The target is a phosphopantetheine-binding protein from a Candidatus Rokubacteria bacterium: MNDVSREVYRIVGETLRVPPGELRPDLPIRAIPNAESIKMLTVILKVEKQFDVEIPDEATFGIETVGQFDELVQMLAAERAAANAR

The starting design is an 85-residue minibinder: MSEEELNKEVREIVKEAVEEFLKEGDPKFREYAEKLEEFLKSGKLSYEQYEEILRIFIQAYREHRRKGPPNEIVELAEKLIELFQ

The two are predicted to dock like this:
């Protein structure tokens, strides 16, 4: 697990209060009791601040699991890093 | 934290954010401040207004990030985040 994924899982687990044993890549976001809209917006803001990325609403379409959200953030962070290296 | 205490804390952050947004001098931040002021006119913030406030802070953070180092707006966003954990 790379540093980006480690931080994404930390943010999700802390903000949505997911027990460590349940915080797995295949965990459906709909199965998380605290995944209400306010908590999800909080996750988005924390991730955007932490990784200096922008997660537009349409990028979240089709995201069903925590692992898929992590993959989205990894992709955005990699694009940000690539842009900085040019 | 009780619902009334949360509402009070969020309103305090919003009041401070209005002042900071107006200091930016950017028309977009003035629009954000006007929307936030509208929410402050009601006595109690609704769940939908909490969502709208968070969306405004997300947009403000994106705009401020493009301008350079963090400032008071970023600190207020962090305080807001802590209230919704």
């Amino acid at each position: 697990m790379n540093d980006v994924s480690r931080e994404v899982y930390r943010i999700v687990g802390e903000t949505l209060r997911v027990p460590p044993g349940e915080l797995r890549p295949d965990l459906p976001i709909r199965a998380i009791p605290n995944a209400e809209s306010i908590k999800m917006l909080t996750v988005i803001l924390k991730v955007e601040k932490q990784f200096d990325v922008e997660i537009p609403d349409e990028a979240t379409f089709g995201i069903e699991t925590v692992g898929q959200f992590d993959e989205l953030v990894q992709m955005l962070a990699a694009e940000r890093a690539a842009a900085n290296a040019r | 934290m009780s619902e009334e205490e949360l509402n009070k804390e969020v309103r305090e952050i919003v009041k401070e954010a209005v002042e900071e947004f107006l200091k930016e001098g950017d028309p977009k931040f003035r629009e954000y401040a006007e929307k936030l002021e509208e929410f402050l006119k009601s006595g109690k913030l609704s769940y939908e207004q909490y969502e709208e406030i968070l969306r405004i802070f997300i947009q403000a953070y994106r705009e401020h990030r493009r301008k350079g180092p963090p400032n008071e707006i970023v600190e207020l966003a962090e305080k807001l985040i802590e209230l919704f954990q």

The site centres on the target's hydrophobic I38, L41 and L45, with S37 at one end and the charged E48, K49, D52 and E54 at the other. The binder meets it mainly with helices 3 and 4. All structures and binding effects here are computed rather than measured, reflecting how a prediction model scores the interface. Each mutant is compared with the reference, the best design so far.

## Mutant 1: Y47E

What does Y47E, in helix 3, do to the starting design?

Result: It is predicted to weaken binding greatly. Y47 hydrogen-bonds to the target's E36 and S37 and rests against I38, while the mutant cannot be placed reliably. This version of the interface may depend on those tyrosine contacts.

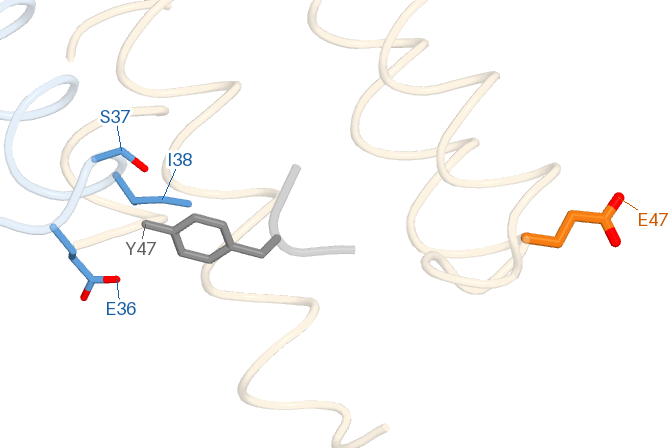
Y47E on the reference pose near target E36, S37 and I38, with the old side chain gray, the new one orange and the target's residues blue. These views use one predicted model apiece and draw its polar contacts as dashes; a bond that most other predictions lack is treated as absent in the text.

## Mutant 2: R62K

Is one positive charge as good as another in the helix 3 substitution R62K?

Result: Predicted affinity falls sharply. R62 forms a salt bridge with target E48, lies against E54 and hydrogen-bonds to the I55 backbone. Lysine gives no trustworthy pose, perhaps because its single amine cannot span the partners that arginine's broad guanidinium group reaches.

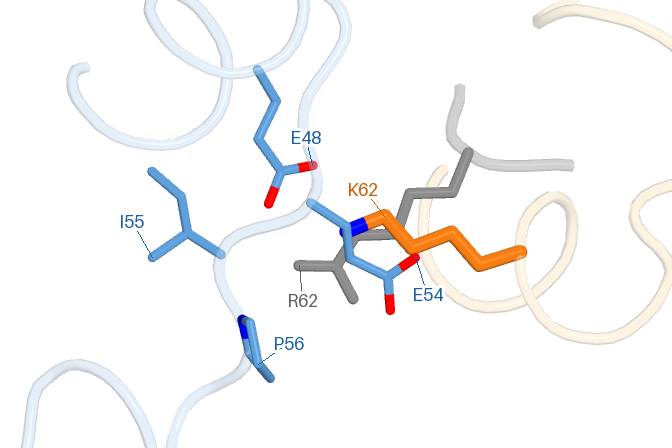
R62K on the reference pose, with target E48, E54, I55 and P56.

## Mutant 3: R65N

What happens with R65N, in the loop after helix 3?

Result: Predicted affinity rises sharply, and this becomes the reference. R65 had a salt bridge to target D52 and a hydrogen bond to the V53 backbone; N65 has no lasting contact. The binder shifts, so that its Y61 hydrogen-bonds to target E48 and its G68 backbone to target D52, though some hydrophobic packing is lost. The gain may come from this repositioning.

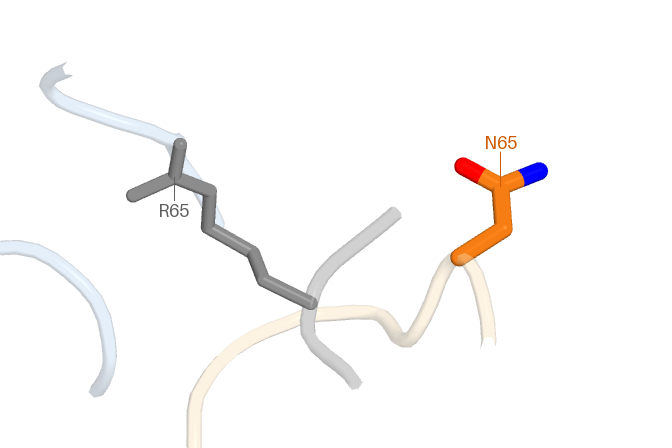
R65N, with the old binder laid onto the new pose.

## Mutant 4: Y32F+P69A

How does Y32F in helix 2 fare together with the loop substitution P69A?

Result: The pair is far inferior by the score, with no dependable pose. Y32 has no stable target contact, whereas P69 sits against target L45, E48 and K49. Losing proline's packing and rigidity is a plausible cause, but the two substitutions are not separated.

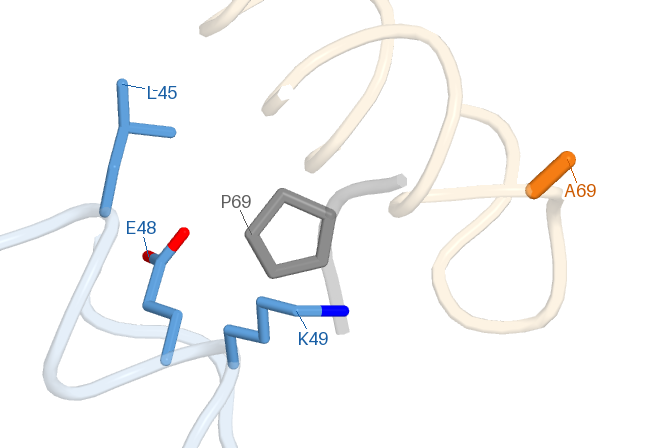
P69A on the reference pose, with target L45, E48 and K49.

## Mutant 5: Y47T+A77L+I81A

What if Y47T accompanies A77L+I81A, which redistributes bulk along helix 4?

Result: The combination is predicted to be very harmful. T47 still meets target I38 but loses the tyrosine's hydrogen bonds. Position 77 moves from target T42 to L45, and A81 only grazes those two, where I81 pressed against target K39 and T42. The larger leucine apparently fails to compensate for the two smaller side chains.

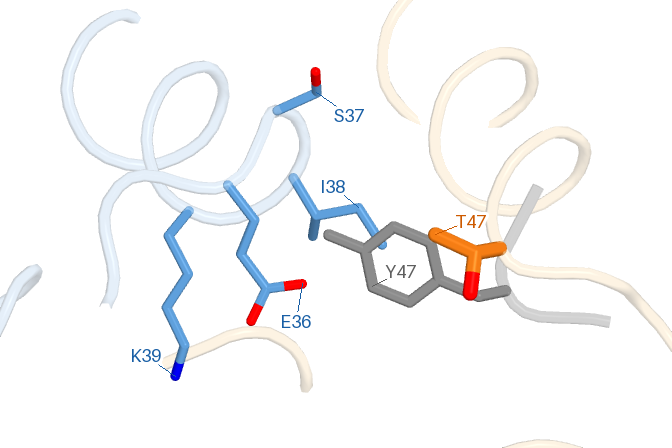
Y47T beside target E36, S37, I38 and K39.

## Mutant 6: K44E+Y61R

What follows from a loop charge reversal, K44E, plus Y61R in helix 3?

Result: Binding is predicted to weaken greatly. Position 44 stays off the target. R61 trades the tyrosine's hydrogen bond to target E48 for contact with K49, a possibly unfavorable meeting of positive charges. The pose shifts, and binder G68 loses its bond to target D52.

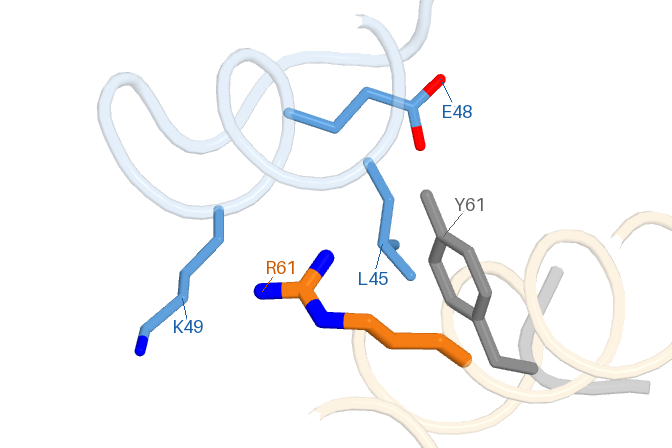
Y61R beside target L45, E48 and K49.

## Mutant 7: Q85T

Does Q85T, at the binder's C-terminus, make a difference?

Result: Predicted affinity falls. Q85 only brushes target R17 in this reference, and T85 has no persistent contact. Elsewhere, binder Y47 loses its hold on target E36, a change that the local contacts do not explain.

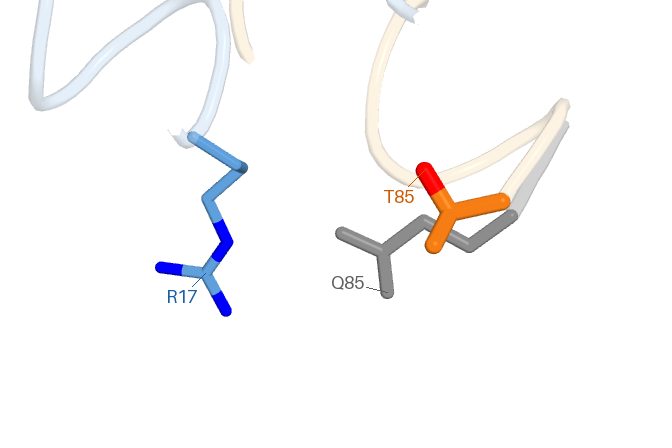
Q85T beside target R17.

## Mutant 8: Q49D+Y61L+N71P

How do Q49D+Y61L in helix 3 and N71P in helix 4 act together?

Result: They are predicted to strengthen binding, and all three enter the reference. L61 gives up a hydrogen bond to target E48 and settles against L45 and K49. P71 loses the asparagine's bond to target K49, and binder position 49 stays out of contact. The pose shifts, bringing binder E51, L54 and I58 against target L41, I38 and I44 respectively. Better hydrophobic packing may be the reason, though no single substitution can be credited.

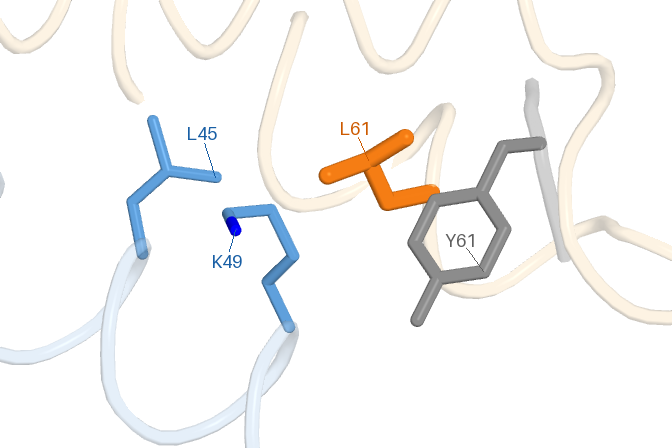
Y61L near target L45 and K49, with the old binder laid onto the new pose.

## Mutant 9: V74D

What does a negative charge introduced by V74D do?

Result: It is predicted to be harmless but no help, so the reference stays. V74 hardly reaches target K49, while D74 forms a salt bridge with it. That lysine already pairs with binder E78, so a second partner may add little.

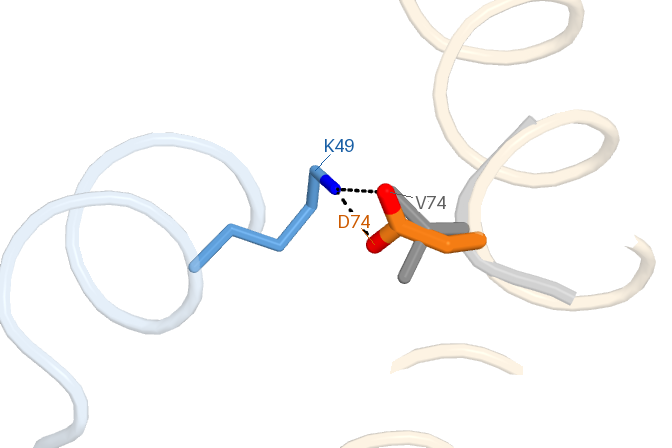
V74D beside target K49.

## Mutant 10: I58A+R62E+Q85P

What comes of I58A+R62E in helix 3, combined with the terminal Q85P?

Result: Predicted affinity drops steeply, and no reliable pose emerges. In the reference, I58 covers target I44 and L45, R62 pairs with target E48, and Q85 hydrogen-bonds to target R17 and K46. Alanine probably leaves a gap and glutamate probably repels target E48, but each substitution's share is unknown.

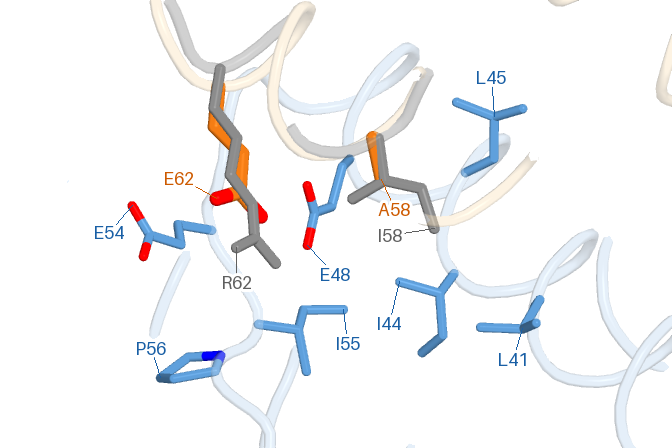
R62E and I58A on the reference pose, with target residues including I44, L45, E48 and E54.

## Mutant 11: E51P+R55P+Q85M

How does the binder respond to E51P+R55P in helix 3, along with Q85M?

Result: This mutant is far inferior by the score, and its placement is uncertain. E51 had hydrogen-bonded to target S37, R55 had paired with target D57, and both touched target L41. Prolines lack the amide hydrogen that a helix needs, so they may also distort helix 3. Any effect of replacing Q85, near target T15 and K46, cannot be separated.

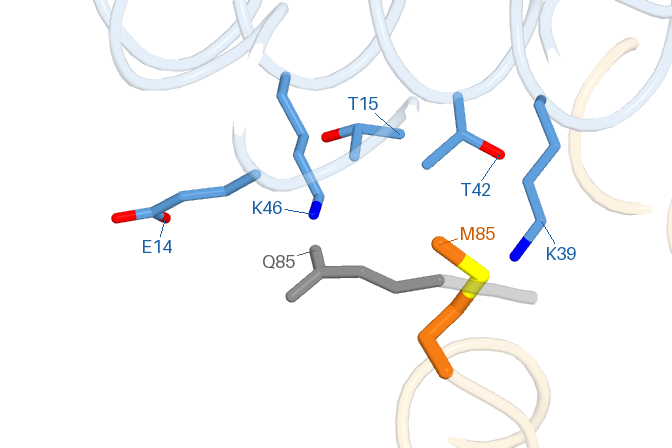
Q85M beside target E14, T15, K39, T42 and K46.

## Mutant 12: F57V+A77E+I81L

What is the effect of F57V in helix 3 with A77E+I81L in helix 4?

Result: The trio is predicted to be very harmful, leaving no convincing pose. F57 makes no regular target contact and may support the binder's fold. A77 skims target L45, an awkward neighbor for a charge, and I81 fits against target T42, L45 and K46. Any of the three substitutions could be responsible.

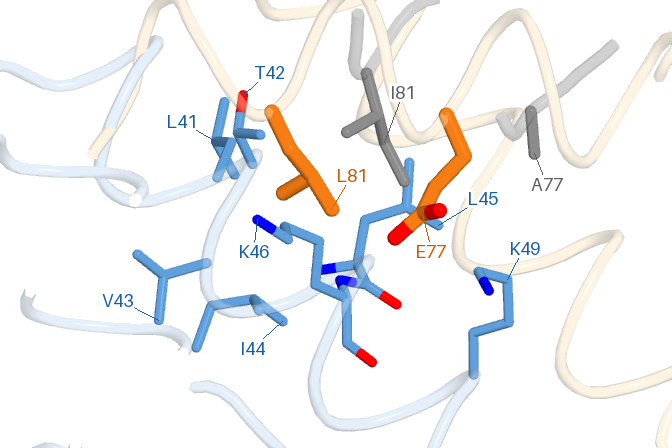
I81L and A77E on the reference pose, with target L41 through K46 and K49.

## Mutant 13: L54Q+I81E

What happens when L54Q+I81E puts polar side chains on helices 3 and 4?

Result: Binding is predicted to be much weaker. Q54 keeps contact with target I38 but loses L41, and E81 leaves the target's T42, L45 and K46 altogether. The binder shifts and its Y47 loses hydrogen bonds. Burying polar groups on this surface is probably costly.

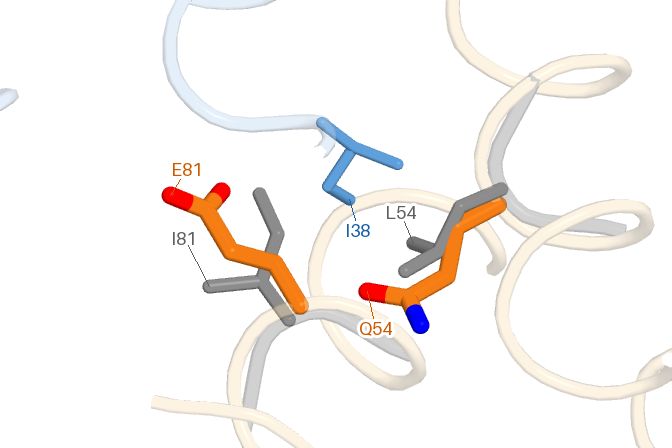
L54Q and I81E with target I38, the old binder laid onto the new pose.

## Mutant 14: E51S

How does the shorter polar side chain of E51S fare in helix 3?

Result: Predicted affinity falls a long way. E51 hydrogen-bonds to target S37 and lies along I38 and L41, but S51 scarcely reaches any of them. Glutamate's length seems to supply both packing and a well-placed hydrogen-bond acceptor.

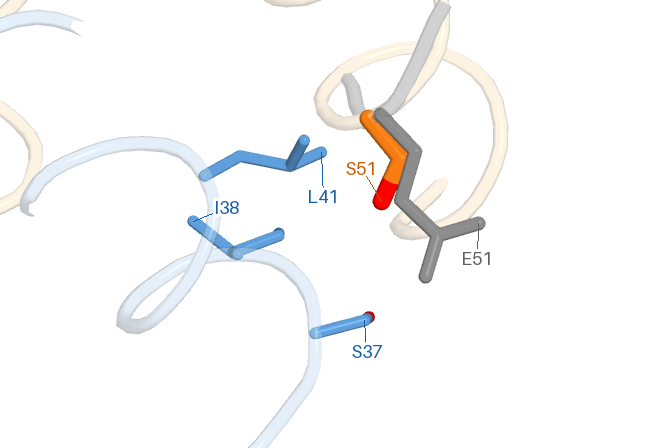
E51S beside target S37, I38 and L41.

## Mutant 15: Y47E+E78D

What does Y47E do in the current reference, paired with E78D in helix 4?

Result: The pair is superior by the score and becomes the reference. E47 retains only packing against target I38, and the shorter D78 keeps the salt bridge to target K49. Binder E51 gains packing against target S37, and the Q85 backbone bonds to target K39. Y47E alone was predicted to be very harmful in the starting design, so the intervening substitutions, E78D or both probably change its effect.

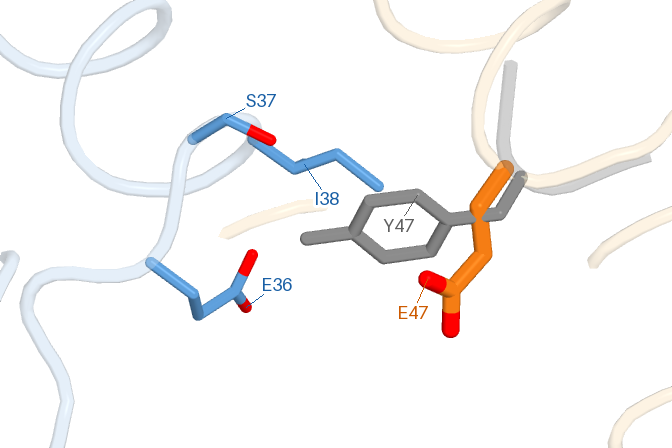
Y47E beside target E36, S37 and I38.

## Mutant 16: L22K+E48S

Do L22K in helix 1 and E48S in helix 3 of the binder matter?

Result: Predicted affinity is essentially unchanged, and neither is kept. Neither position engages the target before or after, which likely explains the indifference.

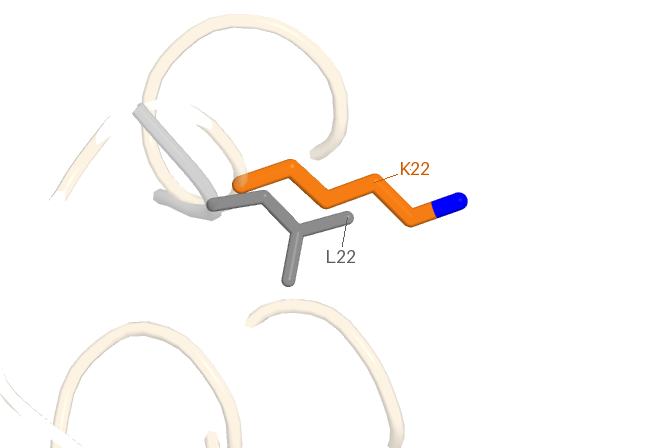
L22K, with no target residue close enough to draw.

## Mutant 17: Q85T

How does Q85T behave in this reference?

Result: Here it is predicted to be harmless, with no clear gain, so Q85 stays. T85 preserves the hydrogen bonds to target K39 and K46, adds a backbone bond to R17 and touches E14 instead of T15. In mutant 7 threonine had no such contacts, which may account for the difference.

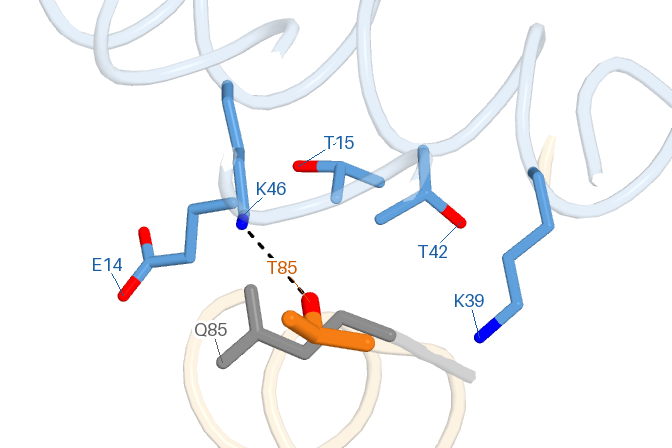
Q85T beside target E14, T15, K39, T42 and K46.

## What this target wants

The best design, far superior to the start by the score, carries Y47E+Q49D+Y61L+R65N+N71P+E78D: MSEEELNKEVREIVKEAVEEFLKEGDPKFREYAEKLEEFLKSGKLSEEDYEEILRIFIQALREHNRKGPPPEIVELADKLIELFQ

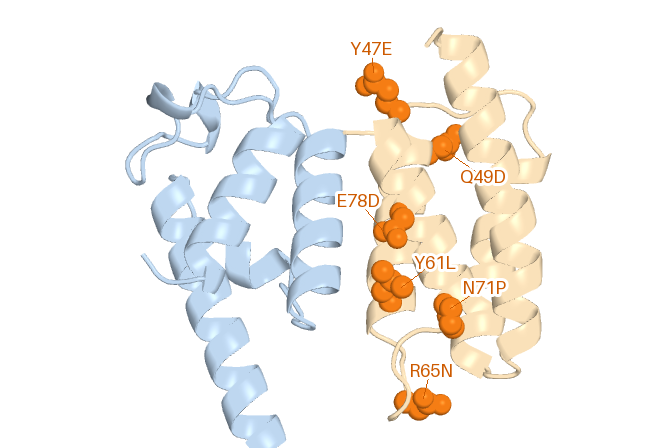
The final complex, with the target pale blue, the binder pale orange and side chains that differ from the start as orange spheres.

The predictions favor an intact helix 3 with two long polar anchors: E51 reaching target S37, and R62 joining target E48 to the I55 backbone. Single substitutions support both, and even lysine is a poor stand-in for R62.

Across the middle, they favor hydrophobic side chains. Binder Y50, L54 and F84 gather around target I38, while I58 and I81 cover target L45. The evidence for L54, I58 and I81 comes from combined substitutions, and that for Y50 and F84 from modelled contacts alone. At the rim, binder R55 pairs with target D57 and an acid at 78 with target K49, where a second acid brings no predicted gain. Position 65 does better with asparagine than arginine, despite losing a salt bridge.

The predictions argue against shortening the anchors, putting prolines inside helix 3, or making the central hydrophobic residues small or polar. Binder positions 47 and 85 depend on context, so substitutions there are worth reassessing whenever the pose moves.